The target is ubiquitin-conjugating enzyme E2 2 from the Pezizomycotina fungi. The site is a mostly helical surface with adjoining loops, where hydrophobic side chains lie among polar and charged ones.

Target sequence: MAEMAQRILMNEFKQLSKEKWTNIELINENVFEWSVALIVLNEESMYYGGYFKAKMTFPRNYPHSPPDFKFIRPLYHPNIYPDGRLCISILHPPGDDEMSGETAAERWSPVQRVETVLISILSLLDDAEVSSPANVDAGVMLRNKPVEYKEMVRKDLELSKQDIPADFVMPTHETAWKKEKDEGEFDMSWEDSDAESLDFGGSESDMDEDQEMDSDFEGDEEDEDEEDTPMKR

The starting minibinder, 74 residues long: MSKFAKKMLKKVNPKISEKKFEKIVKFELKELKEFGIEVSEEEVEATIIHLLKINPHIKYMGIVMRTGVGYFLQ

Here is the predicted structure of the unmutated complex.
């Protein structure tokens, strides 16, 4: 029912609001409509540093049906229609995959979450899905004229920066990594225990008791990682 | 484990054993049940395999669905 979808979406929104690689807001305080910005932090990506705004619209039976995802400023990409709609296998409802050449296992399932959808879209930008064509010209150019394709991407990237809110501080790969490292360290306690009683939501995630160390906790990168090496041996 | 998962698991991540994969699947099924979401084991398996394909460096698979924060940087 819509009440269950609302509960799930509010929980997902709260969790995703903590992430640095995306900037999300409810449109008109409506939990079923999100303004989403994807922030490309992979320095090897053609899209690095981009701020790509999109609108997500959720069905009342979420997560049993997929959300809609549409870029506000269309990107030139084989899987993105000229009007900004996205064609990606995980957002295709069951029963439509024969038209796209996808297997049933690659389509939407209620296991998907907004986080996994957004990560999949970030991955798609640099690794187009052959089975989900939406812009044939872009697909042909990517294959035959990669230098011209990169120029199209560069133009979209520059335009995307106009959409960065004036009060928004663009994250860097290092800033996002430091925050996750602190949280990831706390998660290590789950590795092998019977974490079945895991209370994922707690009350609005106030169960992250270490969260009070919060942002002004140093923001410094004094222990920036002790290296990119495996965390601990 | 479904036929799809057996076919694809080693292809997308040869280091994860079937036992560990099944443990992750059971964990995710339990979590979804707590949210009141009924899904098949096959649906969970396919989603995890998709995530492994797009992020083969996820090392803590038991929380990948919940803490993409910790491992997104790979």
């Amino acid at each position: 029912m819509a009440e269950m979808a609302q509960r799930i979406l509010m929980n997902e929104f709260k969790q995703l609001s903590k992430e640095k690689w995306t900037n999300i807001e409810l449109i008109n305080e409506n939990v079923f409509e999100w303004s989403v910005a994807l922030i490309v932090l992979n320095e090897e990506s053609m899209y690095y540093g981009g701020y790509f705004k999109a609108k997500m619209t959720f069905p009342r039976n979420y997560p049993h049906s997929p959300p809609d995802f549409k870029f506000i400023r269309p990107l030139y990409h084989p899987n993105i229609y000229p009007d900004g709609r996205l064609c990606i296998s995980i957002l295709h409802p069951p029963g439509d995959d024969e038209m796209s050449g996808e297997t049933a296992a690659e389509r939407w399932s209620p296991v998907q979450r907004v986080e996994t959808v957004l990560i999949s879209i970030l991955s798609l930008l640099d690794d187009a899905e052959v089975s989900s064509p939406a812009n044939v010209d872009a697909g042909v150019m990517l294959r035959n004229k990669p230098v011209e394709y990169k120029e199209m991407v560069r133009k979209d990237l520059e335009l995307s920066k106009q959409d960065i809110p004036a009060d928004f501080v663009m994250p860097t790969h290092e800033t996002a990594w430091k925050k996750e490292k602190d949280e990831g360290e706390f998660d290590m306690s789950w590795e092998d225990s019977d974490a079945e009683s895991l209370d994922f939501g707690g009350s609005e995630s106030d169960m992250d008791e270490d969260q009070e160390m919060d942002s002004d906790f140093e923001g410094d990168e004094e222990d920036e990682d002790e290296e990119d090496t495996p965390m601990k041996r | 484990m479904s036929k799809f998962a057996k076919k694809m698991l080693k292809k997308v991540n040869p280091k994860i054993s079937e036992k560990k994969f099944e443990k992750i699947v059971k964990f995710e099924l339990k979590e979804l049940k707590e949210f009141g979401i009924e899904v098949s084991e096959e649906e969970v398996e396919a989603t995890i395999i998709h995530l492994l394909k797009i992020n083969p460096h996820i090392k803590y698979m038991g929380i990948v669905m919940r803490t993409g924060v910790g491992y997104f940087l790979q």

Each step mutates the best design so far, which I'll call the reference. All structures and all verdicts on binding are computed, not measured.

Step 1 is F35N in the binder's helix 2, where F35 rests against target N11 and makes a backbone hydrogen bond to target R7. On this prediction, F35N would make binding stronger, so it joins the reference. N35 only grazes target M4, R7 and I8, but the binder shifts and its Y71 meets target W190. The benefit may come from that repositioning more than from the asparagine's own contacts.

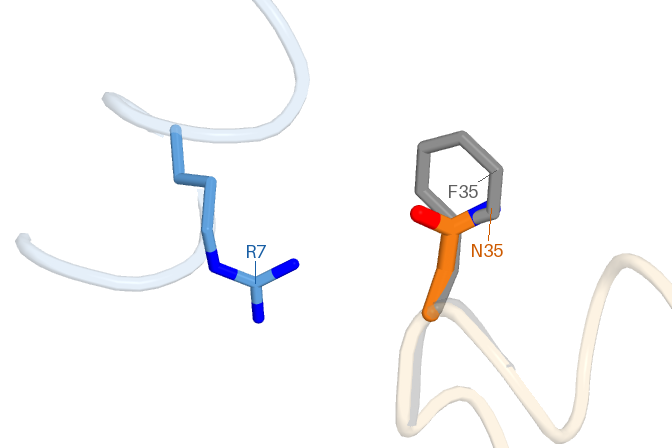
F35N near target R7, with the old binder laid onto the new pose, the old side chain gray, the new one orange and the target blue. Each close-up shows one of several predicted models, with close polar atoms joined by dashes; a bond that most other predictions lack is treated as absent in the text.

Step 2 pairs K7L in helix 1 with E18I in helix 2. K7 brushes target E226 and E227, while E18 has no lasting partner. Once both are made, the binder is expected to grip far more loosely than the reference, and the pair is dropped. No reliable pose emerges, so contacts cannot explain the loss, and neither mutation can be blamed alone.

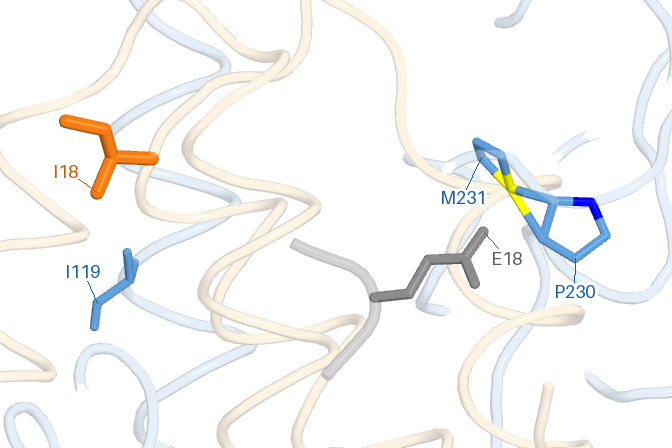
E18I, with the variant laid onto the earlier pose and target I119, P230 and M231 drawn.

Step 3 combines E43Q and Y60K in helix 3. E43 skims target S109, P110 and V111; Y60 lies against target N42 and makes a backbone hydrogen bond to target H173. Together they make for a better predicted binder, and both are kept. Q43 settles onto S109, and K60 retains N42 while adding a salt bridge to target E44. As the pose adjusts, binder H57, R66 and T67 pick up target S123, E183 and E115 respectively, while binder F27 and I37 leave target W190 and I8. A more positive binder plausibly suits this acidic target, though the credit cannot be divided.

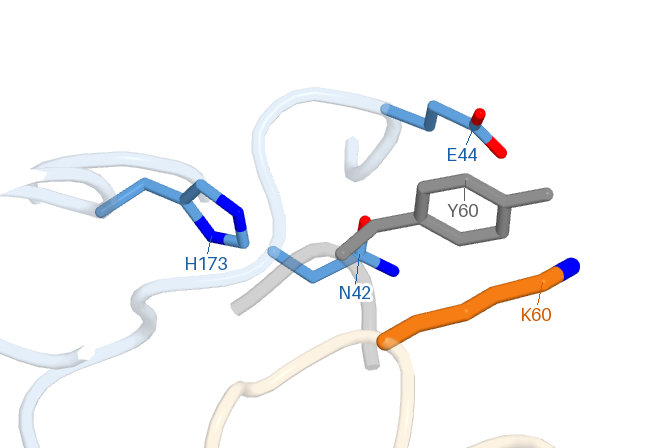
Y60K with target N42, E44 and H173.

Step 4 is E18Q. This helix 2 glutamate has no steady partner, but comes near the like charge of target D223. With E18Q in place, modelled binding is about the same as for the reference, which stays as it is. Q18 touches target D206, and binder R66 loses a salt bridge to target E180. Any relief from repulsion seems small or offset.

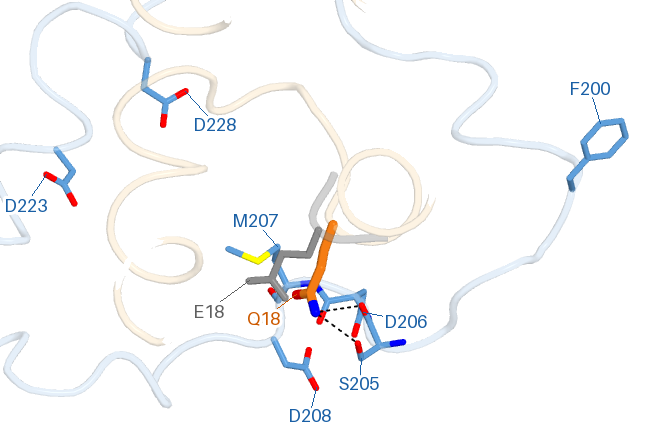
E18Q among target residues including D206, D208 and D223.

Step 5, M61P, replaces a helix 3 methionine that sits against target N42 and L122. Once it is in the sequence, predicted affinity is far lower, so M61 stays. Proline holds no steady contact, binder K60 loses target N42 and E44, and binder Q43 loses target S109, despite some new contacts elsewhere. Proline lacks both methionine's reach and a backbone NH, so it probably costs hydrophobic packing and distorts the helix end.

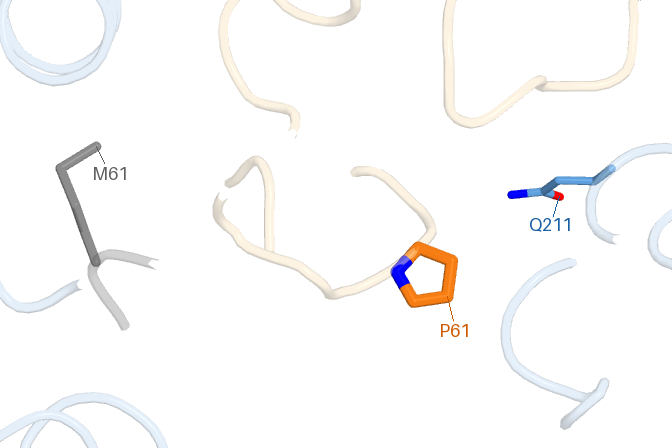
M61P and target Q211, with the old binder laid onto the new pose.

Step 6 is A46L, where helix 3 meets target A105. The prediction is that binding would weaken, and the alanine is retained. L46 still touches A105, and the shifted binder even adds contacts, from its T47 to target Q112 and from its K53 to target E106. These do not explain the decline.

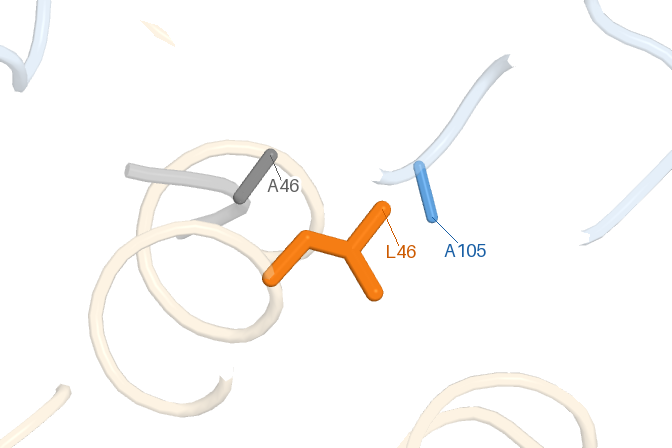
A46L beside target A105.

Step 7 is K10R, at a helix 1 position with no stable target contact. After this swap, the binder should, by computation, grip about as tightly as the reference, so K10 remains. The arginine finds no partner either, as seems reasonable for a change that conserves charge outside the interface.

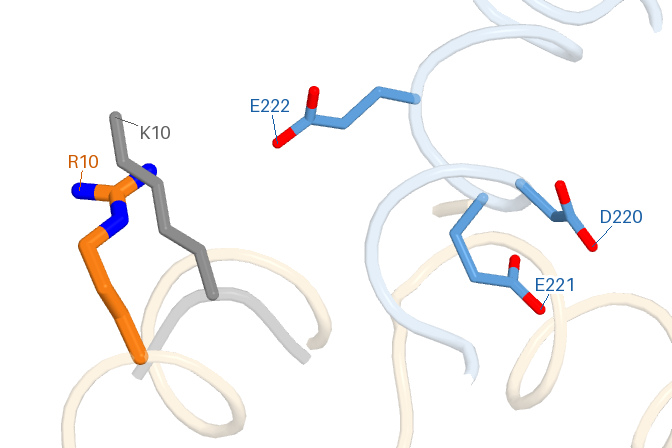
K10R with target D220, E221 and E222.

Step 8 is N55M in helix 3, where the asparagine has no regular partner on the target. This makes for a better binder in the model and is carried forward. M55 also lacks a steady contact, but the pose moves: binder I37 gains target P110, while binder R66 loses its salt bridge to target E180 and binder T67 its packing against target E115. Methionine favors helices more than asparagine does, so the benefit may lie in the binder's own fold.

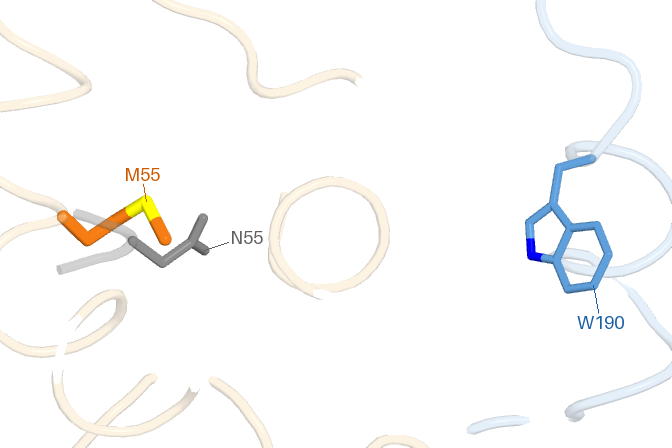
N55M with target W190.

Step 9, L51F, changes a helix 3 leucine that leans on target T116. With phenylalanine in place, computed binding is weaker than for the reference, so leucine stays. F51 touches the same threonine from a shifted pose. Perhaps the rigid ring fits less comfortably, but the contacts alone don't show why.

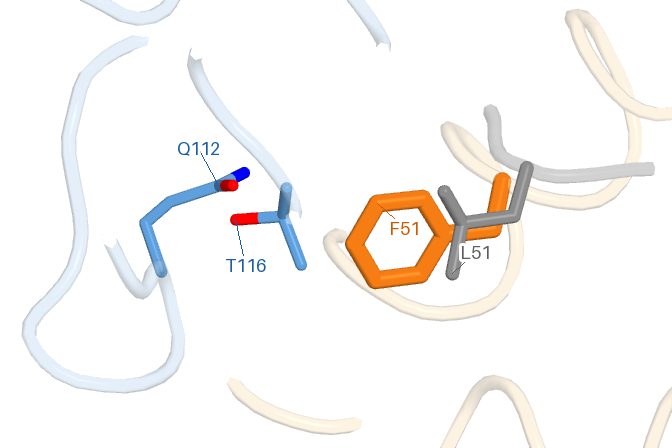
L51F with target Q112 and T116.

Step 10 is M65A, in the loop after helix 3, where methionine lies across target E115 and I119. With the alanine there, expected affinity is much lower, and the mutation is discarded. A65 hardly reaches either residue, although binder T67 gains packing against target R113 and E115. A methyl group probably cannot cover the surface that the long methionine buries.

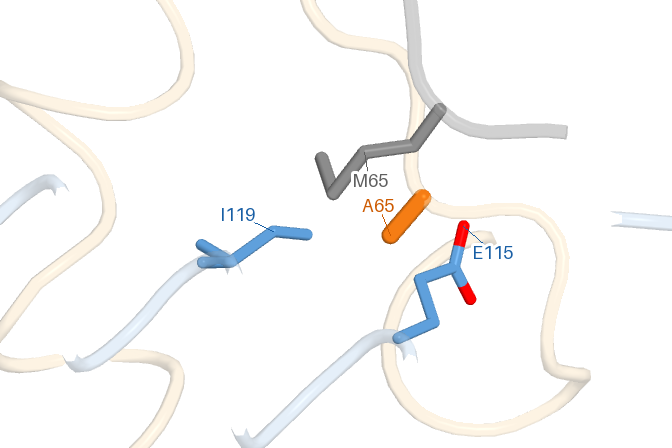
M65A with target E115 and I119.

Step 11 is I37E, in the loop between helices 2 and 3. The isoleucine nestles against target P63, H64 and P110. On this prediction, I37E would make binding far weaker, so the reference holds. E37 trades those contacts for a salt bridge to target R113, and binder T67 loses its backbone hydrogen bond to target E115. The proline-rich patch likely wants a nonpolar partner, and an ion pair appears to be poor compensation.

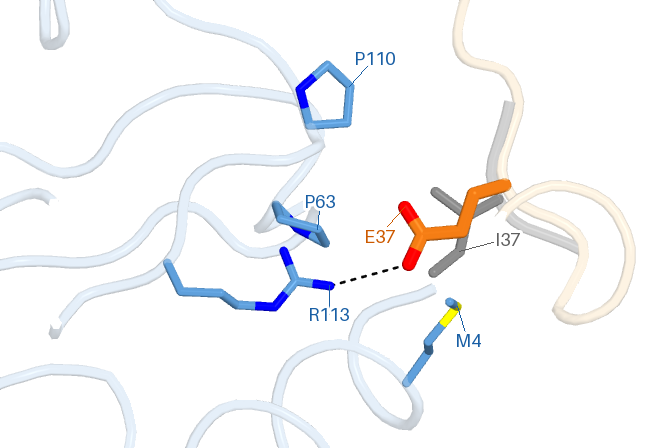
I37E with target M4, P63, P110 and R113, the old binder laid onto the new pose.

Step 12 is K59Y, at a helix 3 lysine that just reaches target W177. Once it is made, the modelled grip is about as tight as the reference's, and K59 is kept. The tyrosine has no consistent partner, while binder E28 gains a salt bridge to target R113. This side chain seems to contribute little either way.

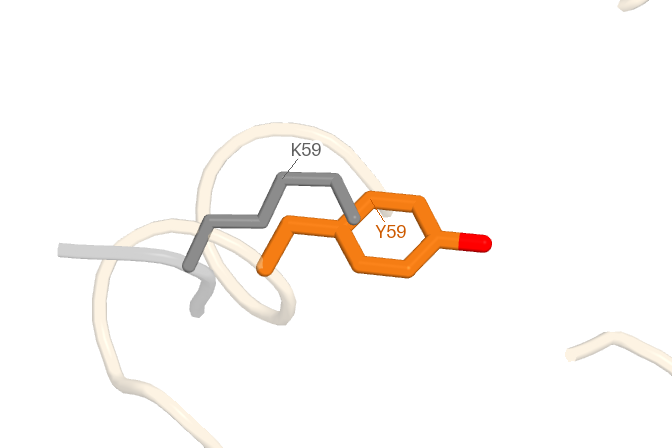
K59Y, with no target residue close enough to draw.

Step 13 is R66H. This loop arginine forms a salt bridge with target E19 and a backbone hydrogen bond to target E115. Histidine makes for an essentially unchanged binder in the prediction and is not adopted. H66 keeps the backbone bond, touches target Q15, and hydrogen bonds to target E19 and E183. Those polar contacts may stand in for the salt bridge.

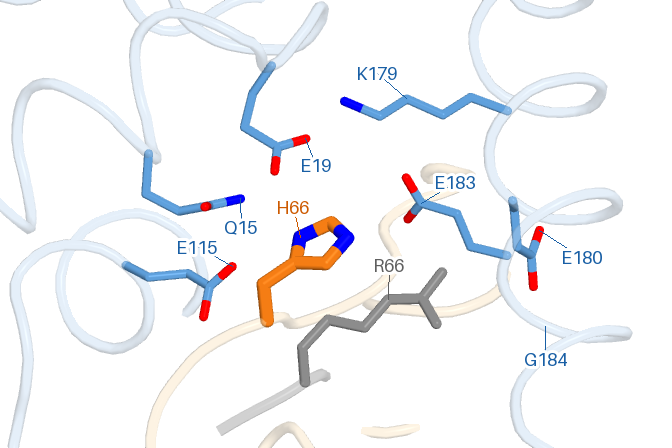
R66H among target residues including Q15, E19, E115 and E183.

Step 14 combines E18L and E22Y, replacing two helix 2 glutamates that have no steady hold on the target. With both in place, predicted binding is far weaker than for the reference, and neither is kept. The new side chains also find no partners. The binder shifts, gaining some contacts but separating its V44 from target V111 and its I54 from target S120. Hydrophobic replacements for presumably exposed charges may unsettle the fold or pose. That would fit step 2 and the tolerated polar E18Q, but no variant isolates a hydrophobic residue at position 18.

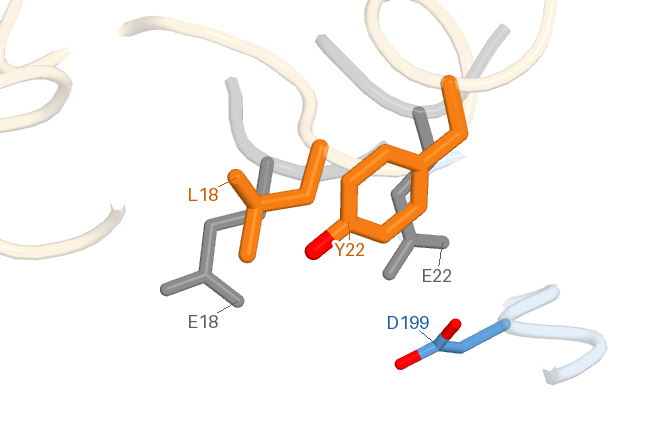
E18L and E22Y with target D199, the old binder laid onto the new pose.

Step 15, A46Y, returns to the helix 3 alanine facing target A105. Once tyrosine is in the sequence, computed affinity is about unchanged, so A46 stays. Y46 keeps the A105 contact. Since tyrosine is larger than leucine, bulk alone cannot explain step 6; side-chain shape may matter more.

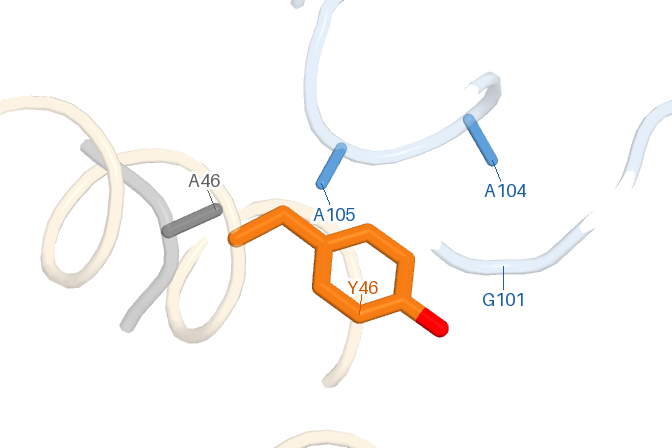
A46Y with target G101, A104 and A105.

Step 16 pairs two loop mutations, S17Y and R66Y. S17 has no persistent target contact, while R66 engages target E19 and E115. The prediction is that the pair would weaken binding, so it is set aside. Y17 finds no partner. Y66 keeps the backbone bond to E115, lies against target Q15, E19 and E183, and hydrogen bonds to E183. Because histidine is tolerated here, losing arginine is an incomplete explanation, and either tyrosine could be responsible.

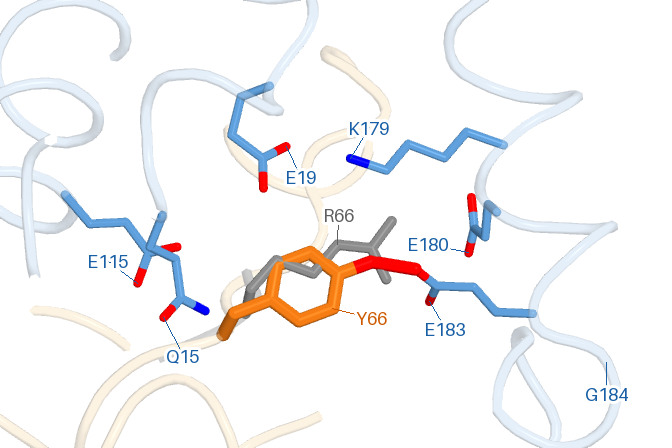
R66Y among target residues including Q15, E19, E115 and E183.

The best design overall is the step 8 reference, carrying F35N, E43Q, N55M and Y60K. It is predicted to bind far better than the start, with a confidently modelled interface.

Its sequence: MSKFAKKMLKKVNPKISEKKFEKIVKFELKELKENGIEVSEEQVEATIIHLLKIMPHIKKMGIVMRTGVGYFLQ

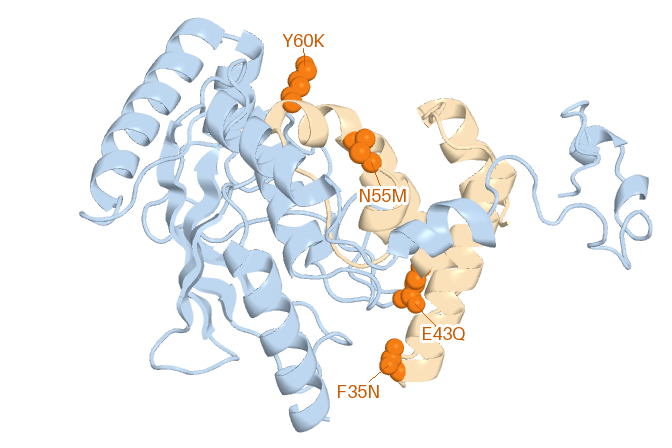
The final complex, target pale blue and binder pale orange, with side chains that differ from the start as orange spheres.

The predictions favor an interface built on helix 3 and its flanking loops. The clearest preferences are for nonpolar side chains: binder I37 against target P63, H64 and P110, binder M65 across target E115 and I119, and leucine over phenylalanine at binder position 51, facing target T116. Binder M61 on target L122 also looks important, though it is compared only with proline. Around these, binder T47, H50, H57 and T67 hydrogen bond to target S109, S120, D127 and E115 respectively, but no step tests them directly.

Elsewhere on the binder, the predictions favor asparagine at 35, methionine at 55, and Q43 together with K60. Position 66 accepts arginine or histidine opposite target E19, and position 46 accepts alanine or tyrosine. They argue against leucine at 46, proline at 61, an acid at 37, a cut to alanine at 65, paired tyrosines at 17 and 66, and paired hydrophobic replacements of the charges at 7, 18 and 22, even though those residues scarcely meet the target.